The target was the PTS sugar transporter subunit IIB from Leptotrichiaceae.

Target sequence: MKRIKILFVCGAGLGSSFACQMTTEDVLKKLGISNYELEHSDISSCLSLNPDVIITAENFKNQFEKFNVPDGIKIIYLKNIVSKLEIEEKIKQIKF

Starting binder sequence: NDEEREEALAIYYAMEEIIRRIPNRDKRRRARRYLRQYRRYIDRGDRDGMDRIMRRLKDVLEQ

Modelled complex:
Amino acid sequence: MKRIKILFVCGAGLGSSFACQMTTEDVLKKLGISNYELEHSDISSCLSLNPDVIITAENFKNQFEKFNVPDGIKIIYLKNIVSKLEIEEKIKQIKF
Amino acid sequence: NDEEREEALAIYYAMEEIIRRIPNRDKRRRARRYLRQYRRYIDRGDRDGMDRIMRRLKDVLEQ
């Protein structure tokens, strides 16, 4: 089964992307999803890492809209990058 | 500024919950010490200190 590459692009500070990654891992465990790879990057490198899913903050939406993000890549925009409820809701909307 | 402080506090409380569930006592204690330092930097508004401590906390949590 192919691993799902999930890339966190959540802010300038290390803490925001790392906290979002840790929170997301808790949600994935709750949902019984185990076939994933979690990584984080800055916005300039994100497409070169060839992710399946990008998880980012809503305040980056304008920057991502200026990218030519391939249609096969799913982008999740979070209002609260450490909200388990928001992360779970939006992850459930992605059909793997 | 207040929005950055509120975001940092949200991160602090999320990390506290994660650390509380660590089964290894020594790892949990080390992580708690770094998280307390992170909180002090939040209160001071010291972004460079916050980044340094979060890197150390990340190292502990990944080992």

Every structure and every change in binding described here was computed, and none was measured.

## Variant 1

Glu4→Met + Glu17→Asp altered the binder's first helix, where Glu4 had no steady partner and Glu17 formed a salt bridge with target Lys84. Predicted binding was essentially unchanged, and the starting design was retained. Met4 found no lasting contact, while the shorter Asp17 preserved both the charge and the bridge.

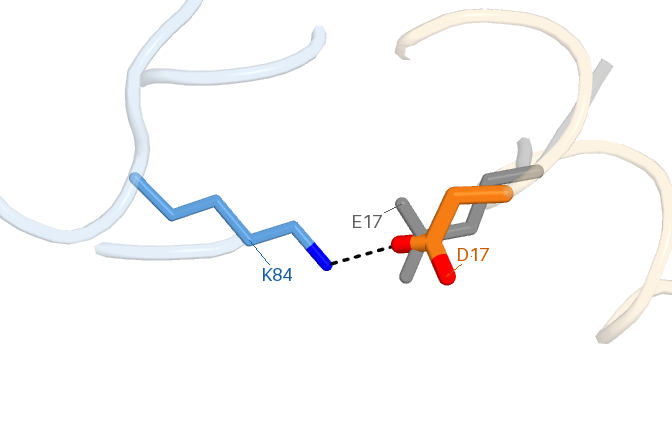
Glu17→Asp beside target Lys84, with the old side chain in gray, the new one in orange and the target in blue. These views use one predicted model apiece and draw its polar contacts as dashes; the text follows the consensus of the predictions, so the two can differ.

## Variant 2

Arg47→Tyr + Asp48→Arg replaced two third-helix residues that lacked stable contact with the target. The calculation showed no preference, and neither mutation was kept. The variant could not be placed reliably, leaving its contacts unknown.

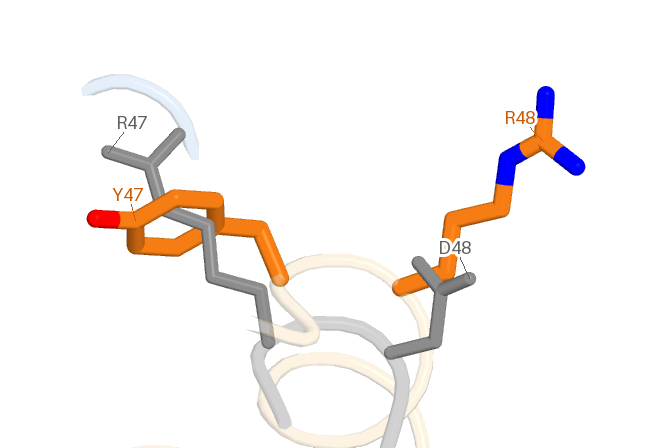
Arg47→Tyr + Asp48→Arg, with no target residue near enough to draw.

## Variant 3

Glu7→Gln + Glu17→Ile + Ile18→Thr changed a glutamate grazing target Ser16 and Ile81, the bridge to target Lys84, and an isoleucine resting on target Met22. The variant was inferior by the score and was dropped. Its binding geometry was uncertain, but losing both an ion pair and nonpolar surface may have contributed.

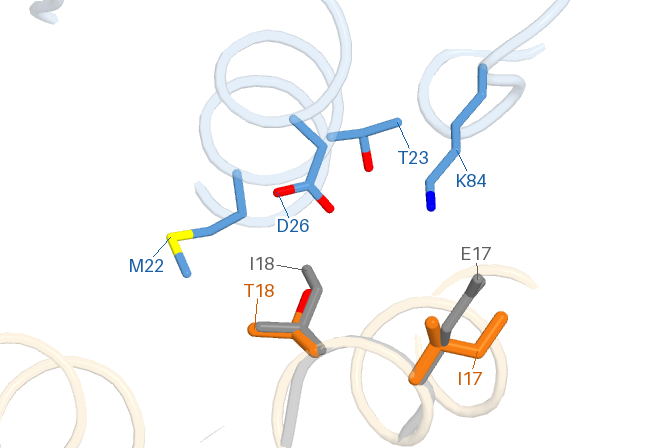
Ile18→Thr + Glu17→Ile overlaid on the earlier pose, near target Met22, Thr23, Asp26 and Lys84.

## Variant 4

Met15→Glu + Ile18→Tyr replaced the side chains covering target Phe18, Ala19 and Met22. The pair was predicted to diminish binding, so the starting design stood. No dependable pose emerged; a carboxylate may have been costly to bury on this hydrophobic patch, or the tyrosine too bulky.

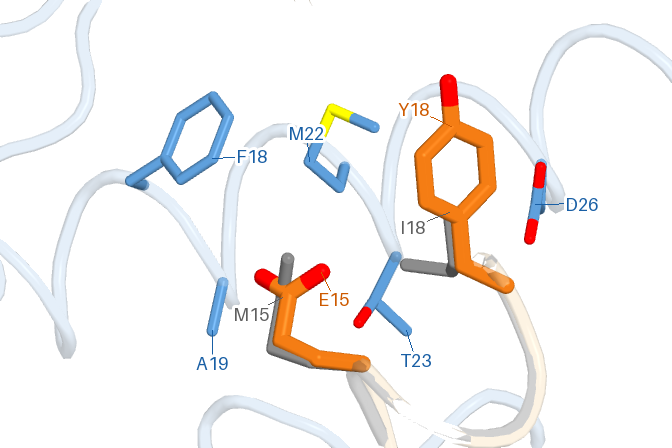
Met15→Glu + Ile18→Tyr overlaid on the earlier pose, facing target Phe18, Ala19 and Met22.

## Variant 5

Asp2→Glu + Glu7→Leu exchanged an aspartate without steady contacts and the glutamate that brushed target Ser16 and Ile81. Predicted binding was greatly improved, and this became the best design so far.

Leu7 packed against target Leu14 and Ile81. Elsewhere on the binder, Ile11 gained contact with target Leu14 as Arg55 lost it, and Tyr38 and Arg47 hydrogen-bonded to the target backbone at Leu14 and Ala12, respectively. Replacing a charge with a hydrocarbon between two nonpolar residues was a plausible cause, although neither mutation was tested alone.

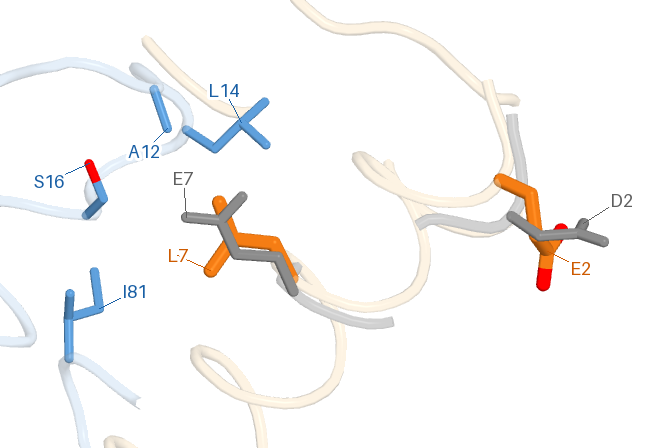
Glu7→Leu + Asp2→Glu, with target Ala12, Leu14, Ser16 and Ile81.

## Variant 6

In Glu4→Met + Tyr34→His, the outgoing glutamate now skimmed target Leu14, whereas the second-helix tyrosine had no consistent partner. By the model, the variant was about as likely to bind as its parent, and it was not adopted. Met4 settled against target Leu14, a contact that was perhaps worth little or was offset by His34.

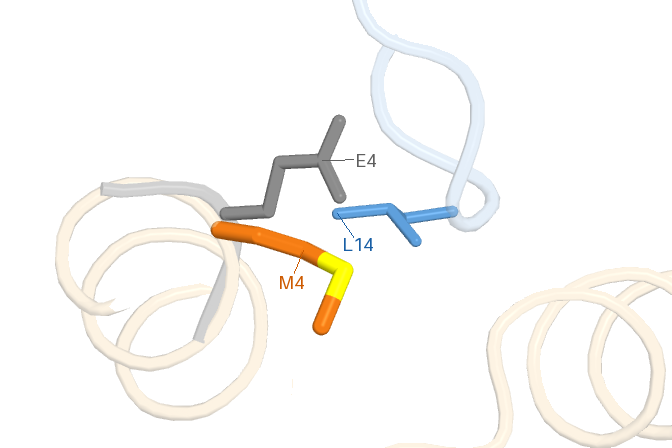
Glu4→Met next to target Leu14.

## Variant 7

Ile11→His + Met50→Phe altered two binder residues lying against target Leu14, with Ile11 also covering target Ser16 and Ala19. The calculation strongly disfavored the pair, which was discarded. Although the new contacts were unresolved, a polar imidazole could have suited the central site poorly, and either ring could have crowded it.

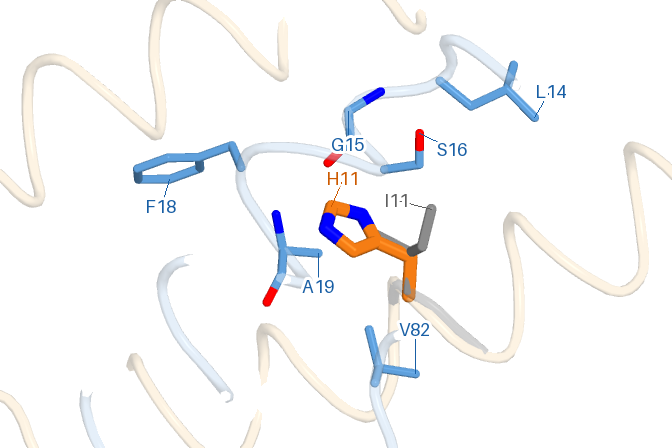
Ile11→His overlaid on the earlier pose, among target Leu14, Ser16, Phe18 and Ala19.

## Variant 8

Ile11→Leu + Met15→Tyr + Arg21→Gln + Arg47→Phe spanned the interface. Ile11 and Met15 had covered target Leu14, Ser16, Phe18 and Ala19. Arg21 had paired with target Asp26 near the like-charged Lys84, and Arg47 had met target Leu14 and the Ala12 backbone. Predicted binding was sharply reduced, and the set was rejected. Without a trustworthy pose, disturbed packing could not be distinguished from lost polar bonds.

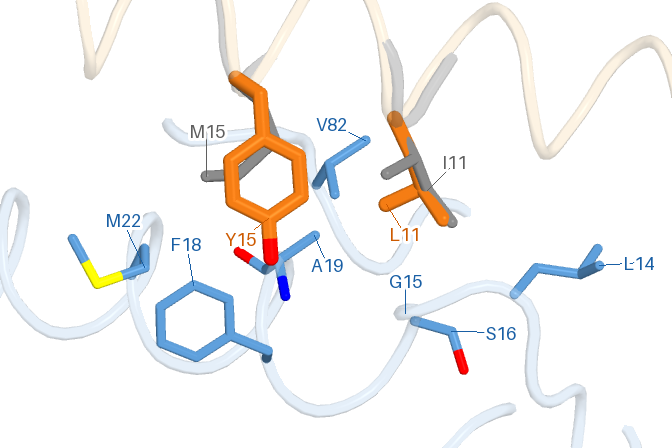
Ile11→Leu + Met15→Tyr overlaid on the earlier pose, against target Leu14, Phe18, Ala19 and Met22.

## Variant 9

Of the residues replaced in Asn1→Ser + Glu4→Met + Ile19→Val, only Glu4 reached the target, lightly, at Leu14. The combination was superior by the score and became the best design so far. Met4 again packed against target Leu14, while Ser1 and Val19 made no steady contact. Extra nonpolar burial may have helped, but the same contact had brought no net gain in variant 6, so it was an incomplete explanation.

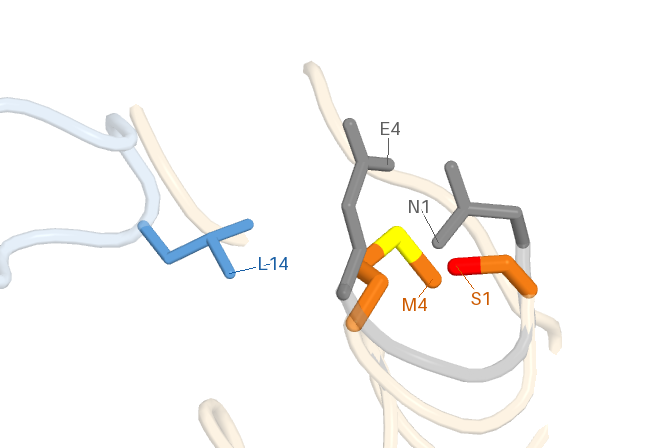
Glu4→Met + Asn1→Ser, with target Leu14.

## Variant 10

Leu7→Tyr + Ala10→Pro + Ile11→Val + Ile18→Glu changed the first helix where it met target Leu14, Ser16, Ala19, Met22 and Ile81 and, through Ala10, grazed target Val82. The model made this variant far less likely to bind, and it was set aside. Its placement was uncertain. Proline may have distorted the helix, and glutamate was probably a poor partner for target Met22.

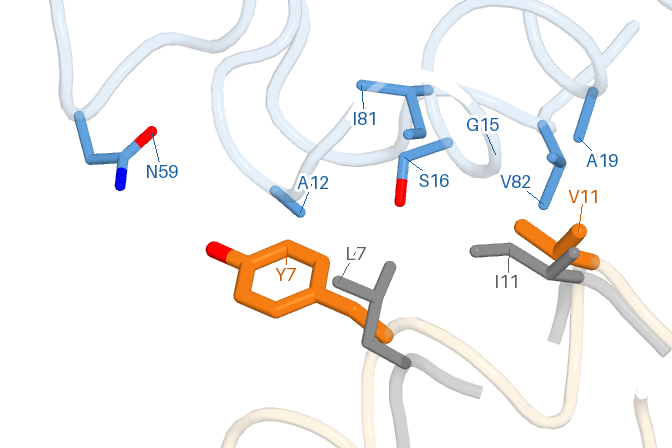
Ile11→Val + Leu7→Tyr, with target Ala12, Ser16, Ala19, Ile81 and Val82.

## Variant 11

Leu7→Met + Glu17→Ala replaced the leucine spanning target Leu14 and Ile81 and the acid paired with target Lys84. The mutations were predicted to diminish binding and were not kept. Met7 lay against target Ala12 instead, and Ala17 had no steady partner. Either the shifted packing or the missing salt bridge could have been responsible.

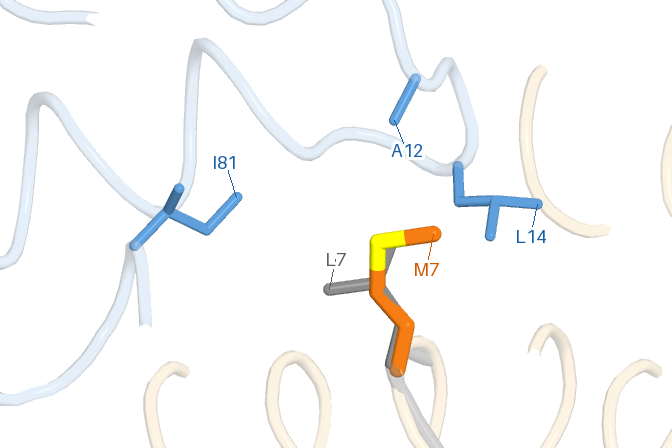
Leu7→Met among target Ala12, Leu14 and Ile81.

## Variant 12

Ala8→Gly + Glu17→Asp + Arg47→Tyr + Met50→Ala mainly concerned target Leu14, which Ala8 brushed and Arg47 and Met50 pressed against; Glu17 bridged to target Lys84. The set was predicted to boost binding and was carried forward as the best design so far.

Tyr47 maintained the packing on target Leu14, which Gly8 and Ala50 only skimmed. Asp17 kept the bridge despite approaching the like-charged target Asp26, and binder Asp51 gained a hydrogen bond to the backbone of target Gly15. Smaller side chains may have let the target loop settle closer, though no single mutation could be credited.

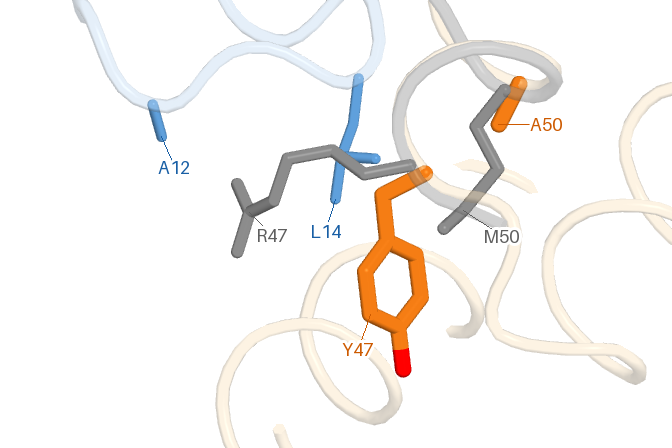
Arg47→Tyr + Met50→Ala beside target Ala12 and Leu14.

## Variant 13

Asn24→Arg + Asp59→Arg changed a loop residue and a third-helix residue, neither in steady contact with the target. Predicted binding was about the same, and the mutations were left behind. Neither arginine engaged the target, which probably explained the indifference to added positive charge.

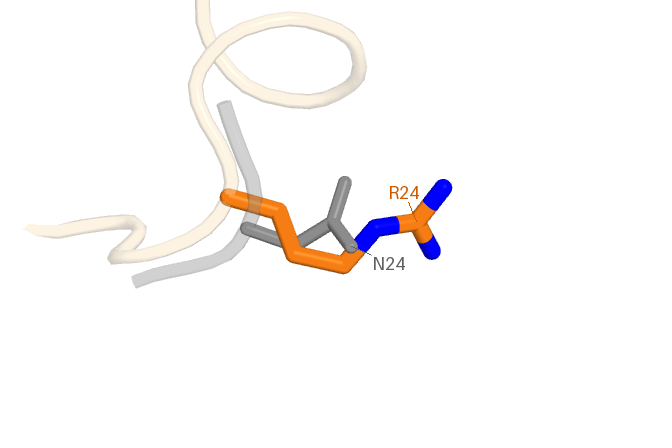
Asn24→Arg, with no target residue close enough to show.

## Variant 14

Before Tyr38→Ile + Met54→His + Glu62→Ile, the tyrosine hydrogen-bonded to the backbone of target Leu14, the methionine covered target Gly15 and Phe18, and the glutamate grazed that same ring. The variant was far inferior by the score and was discarded.

Ile38 lost contact. His54 bonded to the backbone of target Leu14 and packed along that loop, while Ile62 met target Phe18. Binder Asp51 lost its hydrogen bond, and Ile11 shifted from target Ala19 to Gly15. The new contacts apparently could not replace the old arrangement.

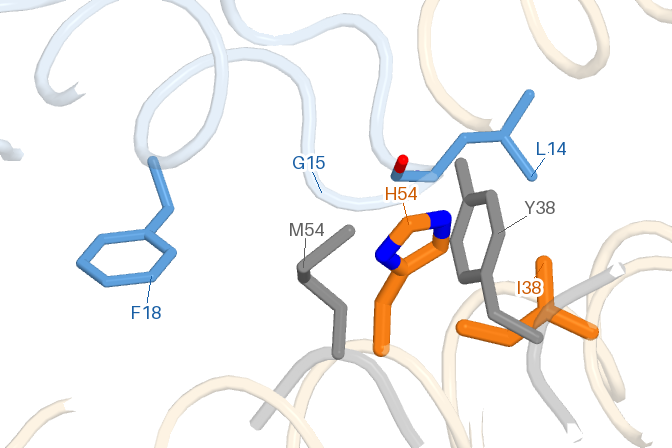
Met54→His + Tyr38→Ile around target Leu14, Gly15 and Phe18.

## Variant 15

Leu7→Phe + Ile11→Thr + Ala14→Asp + Tyr38→Ile replaced three partners of target Leu14, along with binder Ala14, which rested on target Val82. Predicted binding was greatly reduced, and nothing was retained. The pose was unresolved, but polar groups at nonpolar contacts and removal of the tyrosine hydroxyl were both plausible costs.

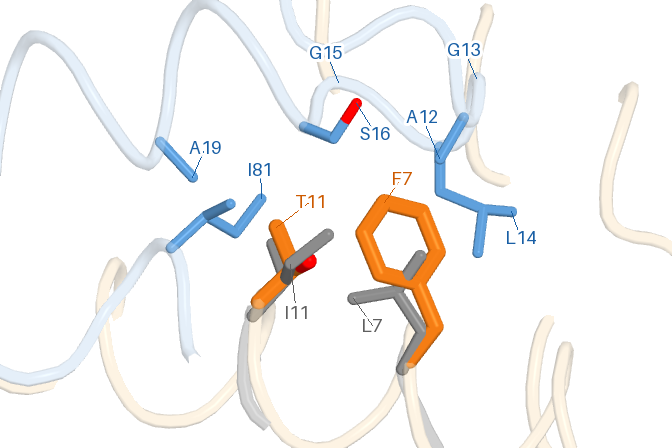
Leu7→Phe + Ile11→Thr overlaid on the earlier pose, near target Leu14, Ser16, Ala19 and Ile81.

## Variant 16

Ala10→His + Met15→Leu + Leu61→Tyr + Glu62→Asp centered on target Phe18, which Met15 and Leu61 packed against and Glu62 brushed. Met15 also covered target Ala19 and Met22, and Ala10 grazed target Val82. Strongly disfavored by the calculation, the variant was dropped.

Leu15 kept its other partners but missed target Phe18, as did Asp62. Tyr61 met target Phe18 and Met22, His10 remained peripheral, and binder Ile42 reached target Leu14. Losing methionine's long, flexible reach to the aromatic ring may have outweighed these additions.

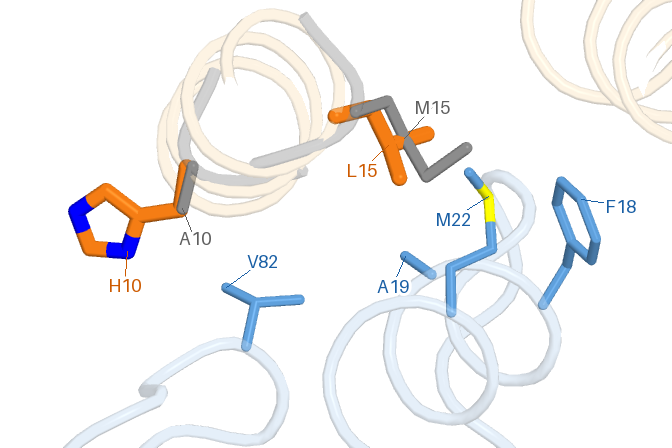
Met15→Leu + Ala10→His, with target Phe18, Ala19, Met22 and Val82.

## Variant 17

Leu7→Ile + Ala10→Met + Tyr38→Phe altered, respectively, the packing on target Leu14 and Ile81, a light contact with target Val82, and a hydrogen bond to the target backbone. The variant was less likely to bind, by the model, and was not adopted. Ile7 moved to target Ala12, Met10 covered target Val82, and Phe38 leaned on target Leu14. The hydrogen bonds from binder positions 38 and 51 disappeared, suggesting that added nonpolar contact could not make up for lost polar bonds and leucine's fit.

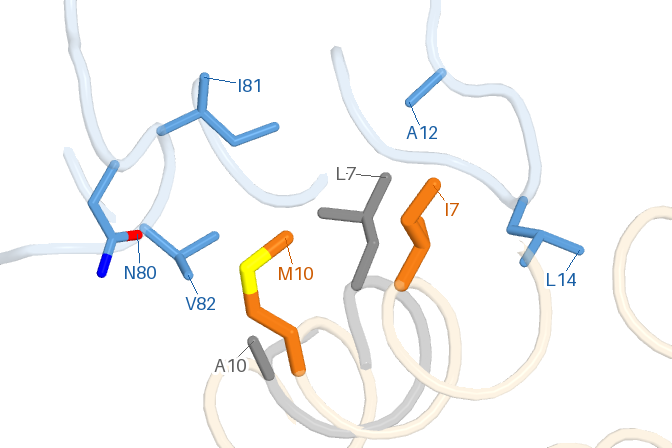
Leu7→Ile + Ala10→Met near target Ala12, Leu14, Ile81 and Val82.

## Variant 18

Arg21→Lys + Ala50→Asn exchanged the arginine bridging to target Asp26 and an alanine just touching target Leu14. The calculation disfavored the pair, and it was not kept. Lys21 lost the bridge yet stayed near the positive target Lys84, while Asn50 packed against target Leu14. Uncompensated repulsion or an amide against a hydrocarbon could have accounted for the decline.

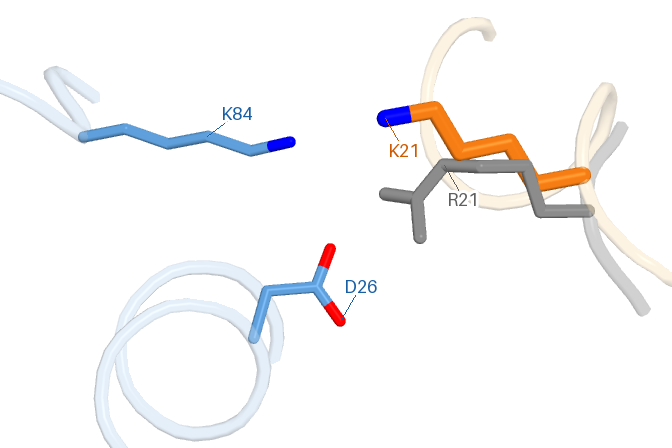
Arg21→Lys with target Asp26 and Lys84.

## The final design and the target's preferences

Variant 12 was the best design overall, far superior to the start by the score. It carried Asn1→Ser + Asp2→Glu + Glu4→Met + Glu7→Leu + Ala8→Gly + Glu17→Asp + Ile19→Val + Arg47→Tyr + Met50→Ala, and its interface was predicted with confidence.

Final binder sequence: SEEMRELGLAIYYAMEDIVRRIPNRDKRRRARRYLRQYRRYIDRGDYDGADRIMRRLKDVLEQ

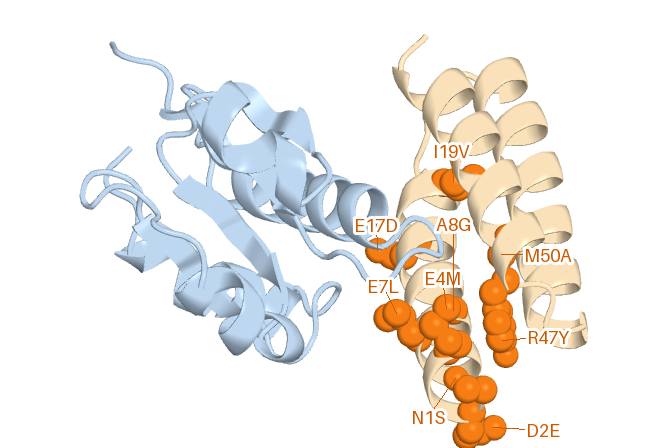
The final complex, with the target in pale blue, the binder in pale orange and the side chains that differ from the start as orange spheres.

The predictions favored a closely fitted nonpolar surround for target Leu14, built from binder Met4, Leu7, Ile11 and Tyr47, with small residues at positions 8 and 50. Leucine at position 7 also reached target Ile81, which methionine and isoleucine did not pack against. Binder Tyr38 and Asp51 supplied hydrogen bonds to the backbone of the target's Leu14–Gly15 loop.

On the adjoining surface, the favored design set binder Met15, Met54, Lys58 and Leu61 against target Phe18, binder Ile18 against target Met22, and binder Ala14 against target Val82. At the edge, an acid at binder position 17 paired with target Lys84, and Arg21 paired with target Asp26.

The calculation disfavored variants that put polar or bulky residues at binder positions 11, 15 or 18, replaced Leu7, removed the Tyr38 hydroxyl or broke either salt bridge. Because mutations always came in groups, each of these preferences remained an inference.